# Fitting an antibody to a charged face of acylphosphatase

How can one binder suit both oily and charged side chains lying close together? This site on an acylphosphatase from Methanosarcinaceae presents phenylalanines and leucines on its strands, alongside lysine, arginines and an aspartate. Covering nonpolar surface releases water favorably, while covering a charge costs energy unless a partner replaces that water.

The target sequence: MTTEETVRAKIFVSGRVQGVGFRRFAKNAAERFGVDCNPINLRDGRVFVLAEGRQESLELLINELRKGPTFAHVEYVDVTFEKALGNVYELS

The starting antibody Fv: VH: EVTLKESGPALVKPTQTLTLTCTFSGFSLSISDLSFGWIRQPPGKALEWLANILLNGRKLYNPSLKNRLTISKDTSKNQVVLTMTNMDPVDTATYYCAREDVDAFDVWGQGTMVTVSS VL: DIQMTQSPSSLSASVGDRVTITCLASEDINKALAWYQQKPGKAPKLLIYAADILESGVPSRFSGSGSGTDYTLTISSLQPEDFATYYCQQSYSDSDTFGGGTKVEIK

Folding the sequences together gives this model.
């Protein structure tokens, strides 16, 4: 089933996370774990990361996002899992 | 499930101040952790953005209306409040409140019609 | 202030048609654009955010594309429930702006 094999994560990263290379960091981490992601800076100062992949690989990505790049200060990470739609890869 | 409901007067006289309240209800969610906006729509016309209050406390206002608008949160009542001063008949519209998620309004109230007439 | 020019203002189409709606921003908005559907007497409904990300629960016949100043909403095969007015909205600046709307009517 698609939910057992592939899921979607909506990830919100809070803290000093914009202007510190966070989006590049997120894409590099996703590539290492075989997950596609689309990182977006939000007007409220958070970084939004939409990602799809195996649950196990998404958890690895989320753990890396909690660390963040060198000059980031990640305060917390909110994650919601949803049914995979497949359009993350095709639309970005 | 997040739901939003607008409330306020249906009829306002010119020059009066309009106060609209958006009541948020949602399981286990706090209004302080959410971003909201107000949008209006005159009958038969396009949507017009009024104001946002973001979860980090920033307030954003439509620049053409900003001296007339005040947006705030009342966390004790789970409410977002919009005040608009010096109402005029051209301000007749349906007023919506909405939640902002990924820089977009993903949950909308049903809207409340406000008529400004002498 | 960023202006959004939405075109066409109205169109007539048949069930099964491919429909394309365009929004042009007065300056680069870096994909900070959403698309909404509104039926008469109802609140708008979010379809697409960040220019090309489909909102959960929205049918896959809806898609968004574009970058810079030019953005497009496409309905690949129009269904009876898709007759509505569509709006774009930029969120790049600290002053949101909606397009003027596109009314999609039955032919």

Every structure and outcome here is a computed prediction, untested by experiment. Binder residues are marked HC for heavy chain or LC for light chain, and are numbered sequentially along each chain. Each variant is made from the best design so far, the incumbent, and compared with it.

## Around the target's Arg43 loop

HC Leu60, in CDR-H2, only grazes target Arg43. Will isoleucine in its place let the binder engage the target more strongly? No, far less strongly, by prediction. No reliable pose emerges, and so faint a starting contact does not explain the loss.

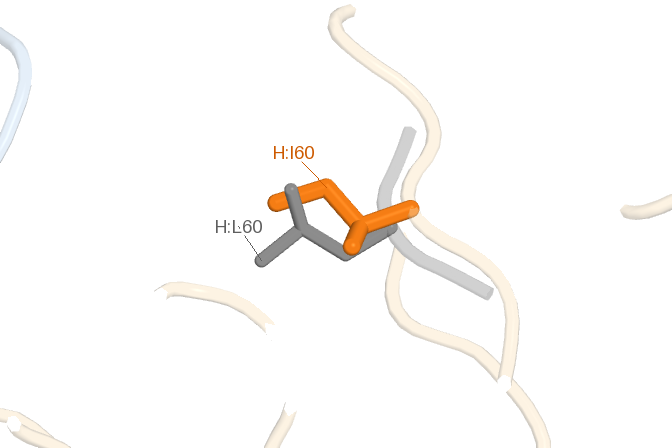
Isoleucine (orange) in place of HC Leu60 (gray), with the old binder laid onto the new pose and no target residue (blue in other close-ups) near enough to draw. Each close-up shows one of several predicted models, with close polar atoms joined by dashes; the description keeps to bonds found in a majority of the models.

HC Arg58 hydrogen-bonds to the backbone of target Arg43, while LC Lys31 and LC Asp52 have no steady partners. Are tryptophan, asparagine and alanine in their respective places positive, negative or null for affinity? Strongly negative, the prediction says. The binder cannot be placed with confidence. Losing the hydrogen bond may matter, but the three changes cannot be separated.

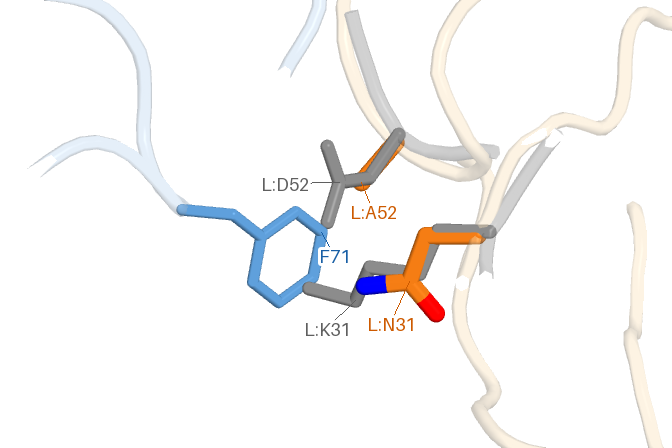
Asparagine at LC 31 and alanine at LC 52 with target Phe71, the old binder overlaid on the new pose.

HC Asn56 rests against target Asp44 and hydrogen-bonds to its backbone, LC Ile53 touches target Leu50, and LC Asp52 is unpartnered. Should we expect tyrosines in place of the first two, with threonine in place of the third, to leave binding intact or change it? Expect a large change for the worse. The pose is uncertain. Either bulky ring could crowd a contact suited to a smaller residue.

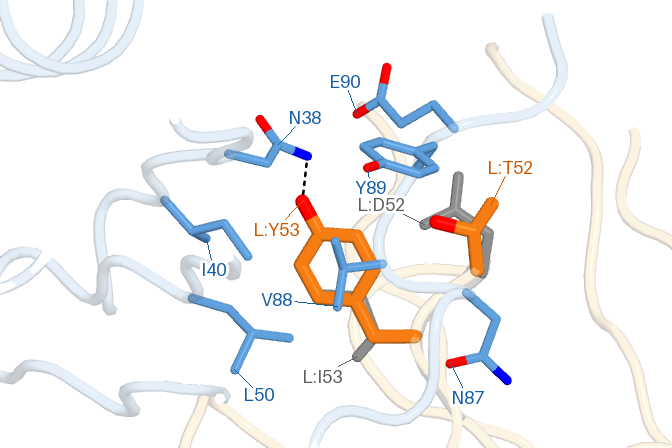
Tyrosine at LC 53 and threonine at LC 52, with target residues including Asn38, Ile40 and Leu50.

HC Val102, in CDR-H3, nestles against target Phe12 and Phe48. Will phenylalanine in its place strengthen the grip? No, predicted binding is far weaker. No dependable pose is found, and one inference is that a space fitting valine cannot take a ring.

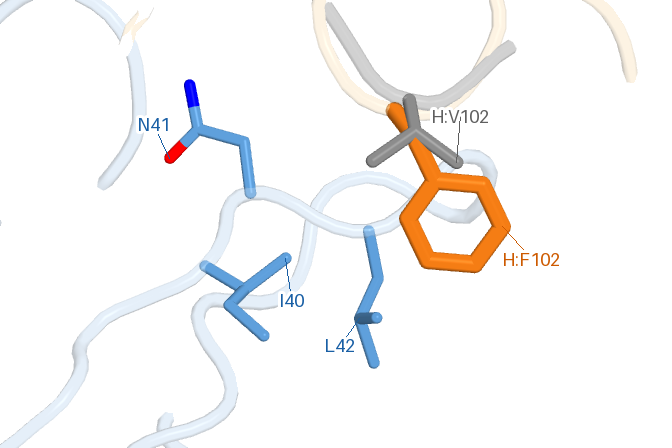
Phenylalanine in place of HC Val102 with target Ile40, Asn41 and Leu42, the old binder overlaid on the new pose.

How does histidine in place of HC Asn56, the backbone partner of target Asp44, rate for affinity? As strongly negative, in the prediction. The binder has no convincing placement. With both histidine and tyrosine appearing in poor variants, asparagine's compact amide probably offers a geometry that rings cannot copy.

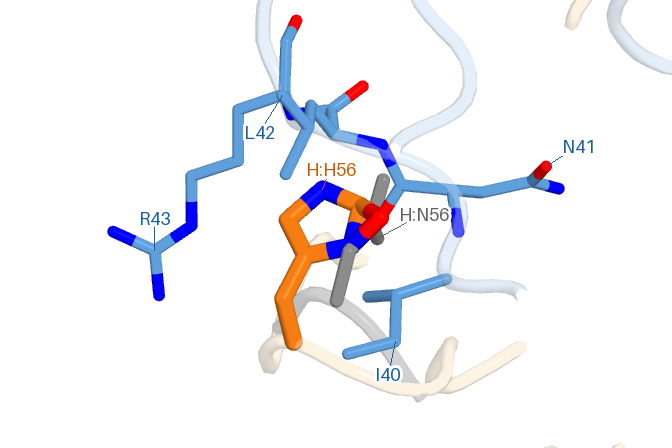
Histidine in place of HC Asn56 with target Ile40 through Arg43, the old binder overlaid on the new pose.

LC Asp96, in CDR-L3, forms a salt bridge with target Arg43. Does arginine in its place leave binding intact? No, modelled binding becomes much worse. The pose is unresolved, but replacing an attraction with two positive charges is a plausible cause. The starting design remains the incumbent.

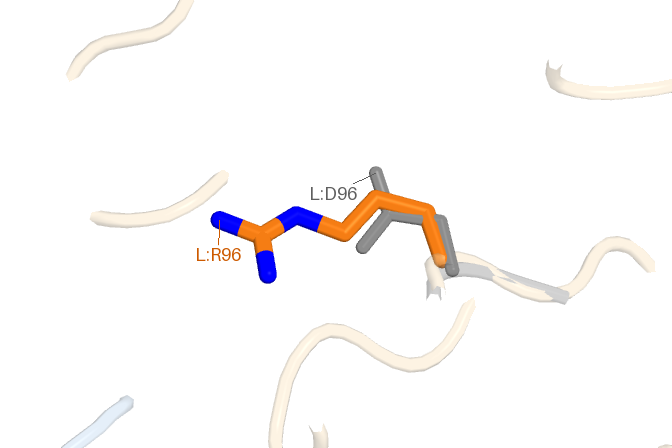
Arginine in place of LC Asp96, the old binder overlaid on the new pose, with no target residue near enough to draw.

## CDR-H3 and the target's strands

HC Asp101 makes a salt bridge with target Lys10 and lies against target Phe12. Will phenylalanine in its place engage the target more strongly? Yes, more strongly by prediction, and this variant becomes the incumbent. The ring contacts target Lys10, Phe12 and Phe48. Covering two aromatic rings and lysine's hydrocarbon stem probably repays the lost salt bridge, an interaction often worth little when exposed to water.

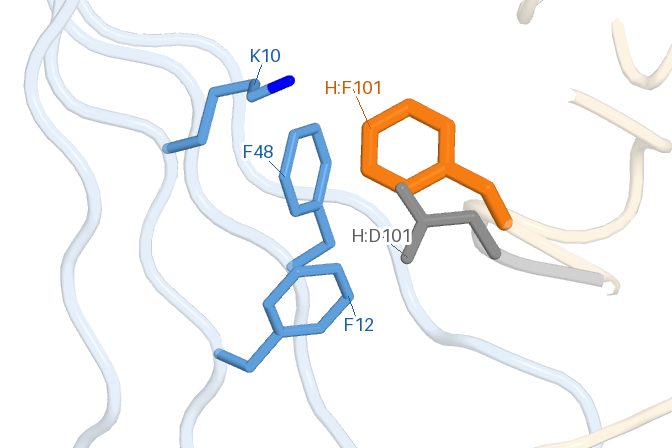
Phenylalanine in place of HC Asp101, with target Lys10, Phe12 and Phe48.

HC Glu100 forms a salt bridge with target Arg43. Is isoleucine in its place positive, negative or null for affinity? Positive, as computed, so the change is carried forward. Isoleucine makes no steady target contact, leaving the gain without a direct explanation. Target Arg43 also pairs with HC Asp103 and LC Asp96, so another carboxylate may cost more to strip of water than it returns.

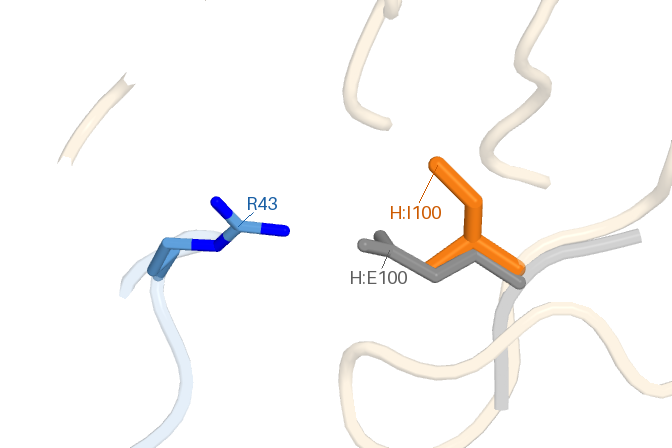
Isoleucine in place of HC Glu100, with target Arg43.

## The flanking loops and their neighbors

HC Leu55 leans on target Asp44 and Arg46, LC Leu54 brushes target Arg8 and Leu85, and the LC Ser91 backbone hydrogen-bonds to target Arg43. Should arginine, phenylalanine and aspartate in their respective places leave binding intact or change it? They are predicted to change it greatly, for the worse.

HC Arg55 keeps both contacts but brings positive charge close to target Arg46. LC Phe54 meets target Leu85 and Asn87, LC Asp91 retains the backbone bond, and LC Ser56 loses a hydrogen bond to target Glu82. Charge repulsion is a reasonable suspect, though it is not tested alone.

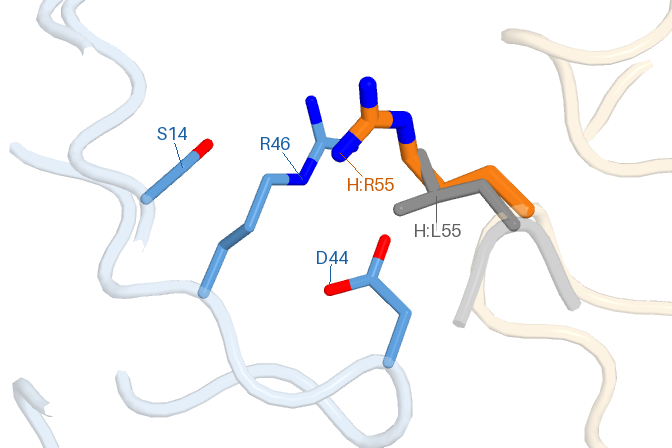
Arginine in place of HC Leu55, with target Ser14, Asp44 and Arg46.

HC Asp33, in CDR-H1, has no lasting contact with the target. Will lysine in its place tighten binding? No, predicted binding is about as strong, and the incumbent stays. Lysine finds no partner either, which probably explains why the charge reversal is tolerated.

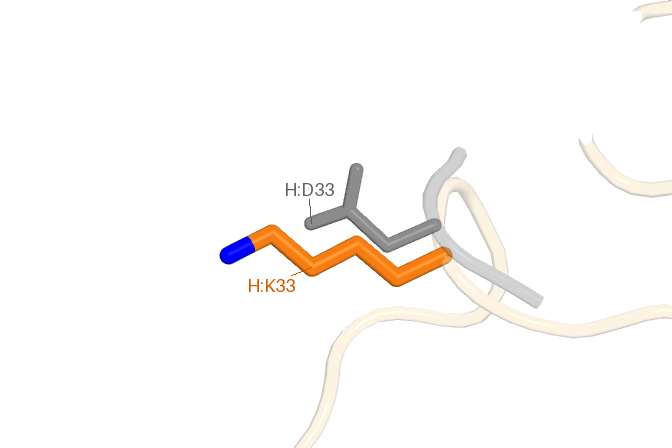
Lysine in place of HC Asp33, with no target residue near enough to draw.

How does aspartate in place of HC Leu60, at the fringe of target Arg43, rate for affinity? Null, by prediction, and it is not kept. Aspartate makes no steady contact, so an opposite charge in the neighborhood does not guarantee a salt bridge.

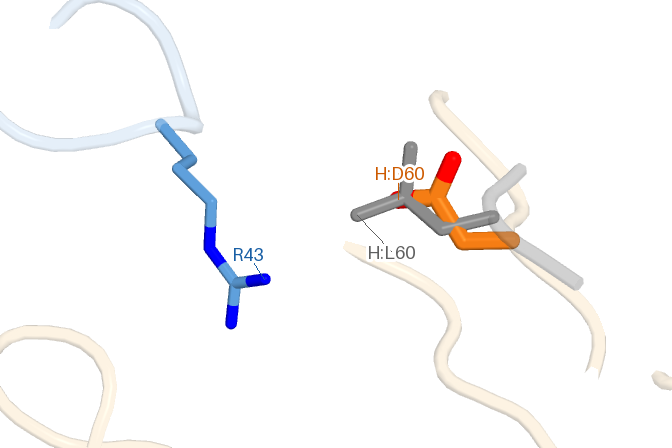
Aspartate in place of HC Leu60, with target Arg43.

## The aromatic patch and Arg43 together

HC Asn52 skims target Arg43, HC Phe101 covers target Lys10, Phe12 and Phe48, and LC Asp96 pairs with target Arg43. Should we expect serine, tryptophan and leucine in their respective places to preserve binding or alter it? Expect it to worsen.

HC Trp101 covers the same residues, while HC Ser52 and LC Leu96 lack steady contacts. Target Arg43 also loses its salt bridge to HC Asp103 and hydrogen bonds with HC Arg58 and LC Ser93. It instead pairs with LC Asp94, bonds to the LC Tyr92 backbone and sits near the positive charge of HC Arg58. This reshuffling suggests that LC Asp96 helps organize the network, although the other changes may contribute.

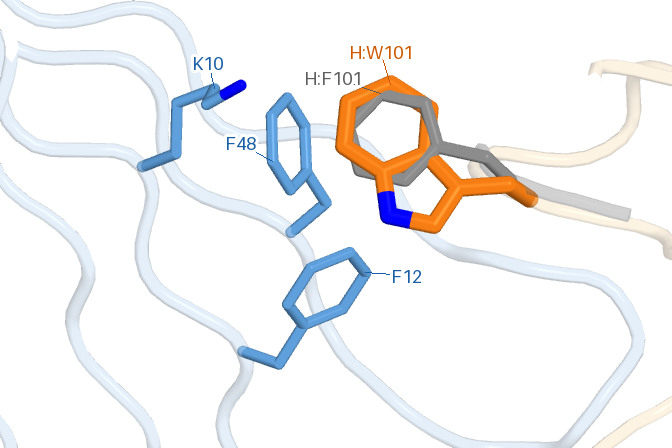
Tryptophan in place of HC Phe101, with target Lys10, Phe12 and Phe48.

HC Leu55 touches target Asp44 and Arg46, HC Phe101 spans target Lys10, Phe12 and Phe48, and HC Val102 meets target Phe12, Leu42 and Phe48. Will histidine, serine and leucine in their respective places engage the target more strongly? No, far less strongly, as modelled.

HC His55 adds hydrogen bonds to both its neighbors and HC Leu102 keeps valine's partners, but HC Ser101 has no steady contact and the bond from LC Ser56 to target Glu82 disappears. Uncovering the aromatic patch may outweigh the new bonds, though no single change is isolated.

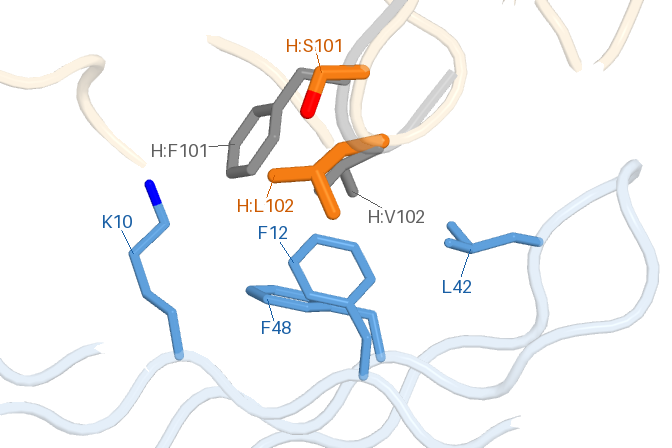
Leucine at HC 102 and serine at HC 101, with target Lys10, Phe12, Leu42 and Phe48.

## The CDR-H2 leucines

Is isoleucine in place of HC Leu55, which rests on target Asp44 and Arg46, positive, negative or null for affinity? The prediction is null, so leucine stays. Isoleucine touches only target Asp44, and HC Asp103 slips off target Leu42. The two lost contacts seem to contribute little.

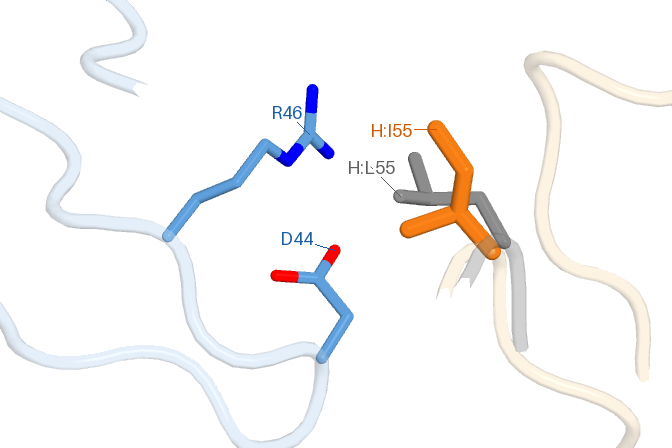
Isoleucine in place of HC Leu55, with target Asp44 and Arg46.

Should glutamine in place of HC Leu60, which just reaches target Arg43, leave binding intact or change it? Predicted binding is intact, and the incumbent stands. Glutamine makes the same glancing contact. Since aspartate is also tolerated, isoleucine's earlier result may reflect its branching near the backbone or the different incumbent.

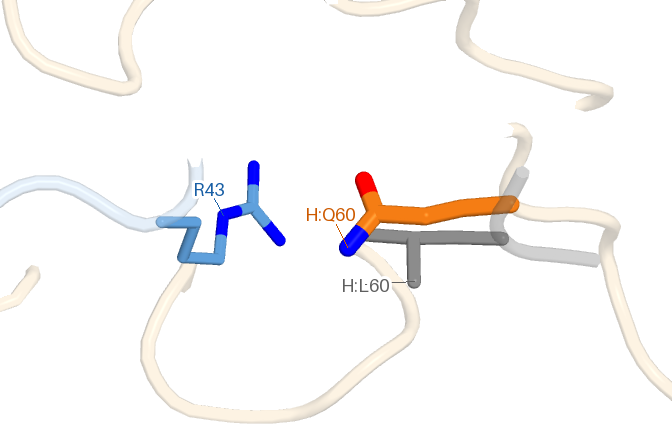
Glutamine in place of HC Leu60, with target Arg43.

HC Leu54 lies against target Arg43 and Asp44, HC Leu60 grazes that arginine, and LC Lys31 now forms a salt bridge with target Glu90. Will histidine, tyrosine and glutamate in their respective places strengthen binding? No, it is predicted to weaken.

HC His54 retains only target Asp44, HC Tyr60 remains marginal, and LC Glu31 gives up the salt bridge and merely brushes target Ser92. Reduced packing, the charge reversal or both could be responsible.

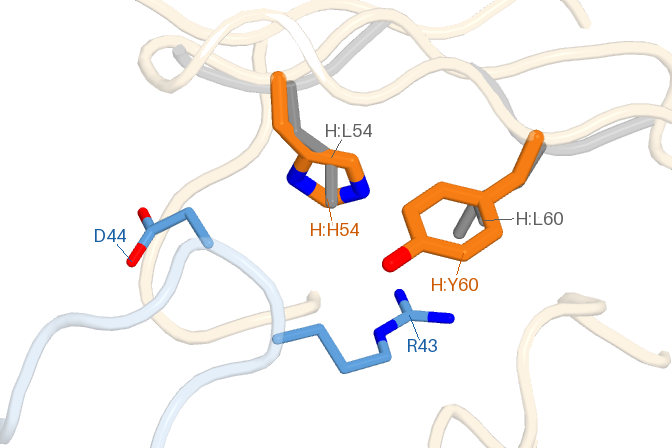
Histidine at HC 54 and tyrosine at HC 60, with target Arg43 and Asp44.

## CDR-L3 and CDR-H1

HC Asp33 and LC Ser95 have no steady target contacts, while the LC Ser91 backbone bonds to target Arg43. How do lysine, alanine and asparagine in their respective places rate for affinity? Positive, by prediction, and all three enter the incumbent.

LC Asn91 keeps the backbone bond and the other two remain unpartnered, so the contacts do not explain the gain. Lysine alone makes no clear difference, which points to the LC changes or to the combination, perhaps acting through loop shape.

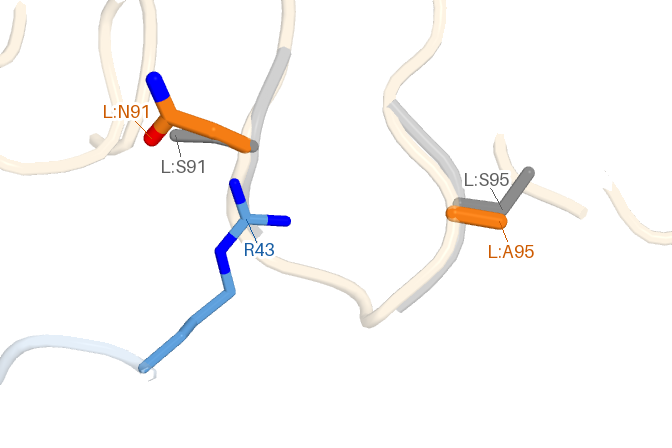
Asparagine at LC 91 and alanine at LC 95, with target Arg43.

HC Ser35 lightly touches target Asp44. Should we expect tyrosine in its place to leave binding intact or change it? Expect a large change for the worse. Tyrosine reaches target Arg46, HC Ser32 gains hydrogen bonds to target Arg46 and Asp78, and HC Lys33 bonds to target Thr80. However, HC Leu54 loses target Arg43 and Asp44, and HC Leu55 loses that aspartate too. The ring appears to pry CDR-H2 from its seat.

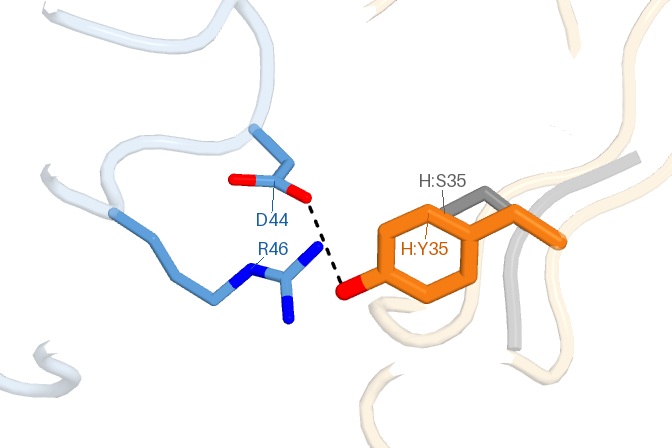
Tyrosine in place of HC Ser35, with target Asp44 and Arg46.

## The whole interface

The best design carries HC Lys33, HC Ile100, HC Phe101, LC Asn91 and LC Ala95. It is predicted to bind far better than the starting antibody, with a confidently modelled interface.

Its sequence: VH: EVTLKESGPALVKPTQTLTLTCTFSGFSLSISKLSFGWIRQPPGKALEWLANILLNGRKLYNPSLKNRLTISKDTSKNQVVLTMTNMDPVDTATYYCARIFVDAFDVWGQGTMVTVSS VL: DIQMTQSPSSLSASVGDRVTITCLASEDINKALAWYQQKPGKAPKLLIYAADILESGVPSRFSGSGSGTDYTLTISSLQPEDFATYYCQQNYSDADTFGGGTKVEIK

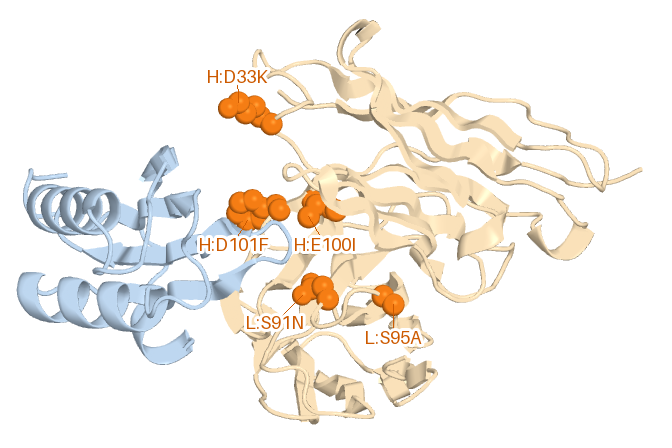
The final complex, with the target pale blue, the binder pale orange and side chains that differ from the start as orange spheres.

The predictions favor a binder that surrounds target Arg43 with well-placed partners: carboxylates at HC 103 and LC 96, backbone hydrogen bonds from LC 91 and LC 93, and HC Arg58 reaching the target backbone. At HC 100, isoleucine is preferred to a further acid. Around target Asp44, they favor a compact amide at HC 56 and aliphatic side chains at HC 54 and HC 55.

On the strands, the favored arrangement is an aromatic ring at HC 101 beside a small valine at HC 102, together covering target Phe12 and Phe48. LC Tyr49 and LC Ile53 extend the packing across target Phe48 and Leu50, while LC Ser56 and LC Lys31 hydrogen-bond to target Glu82 and the backbone of target Leu91.

The predictions argue against rings at HC 35, HC 56 and HC 102, positive charge at LC 96, and, less certainly, arginine at HC 55. HC 60 accepts aspartate or glutamine, but isoleucine there warrants caution. New contacts appear to be a poor trade when they displace those around the target's Arg43 loop or its aromatic patch.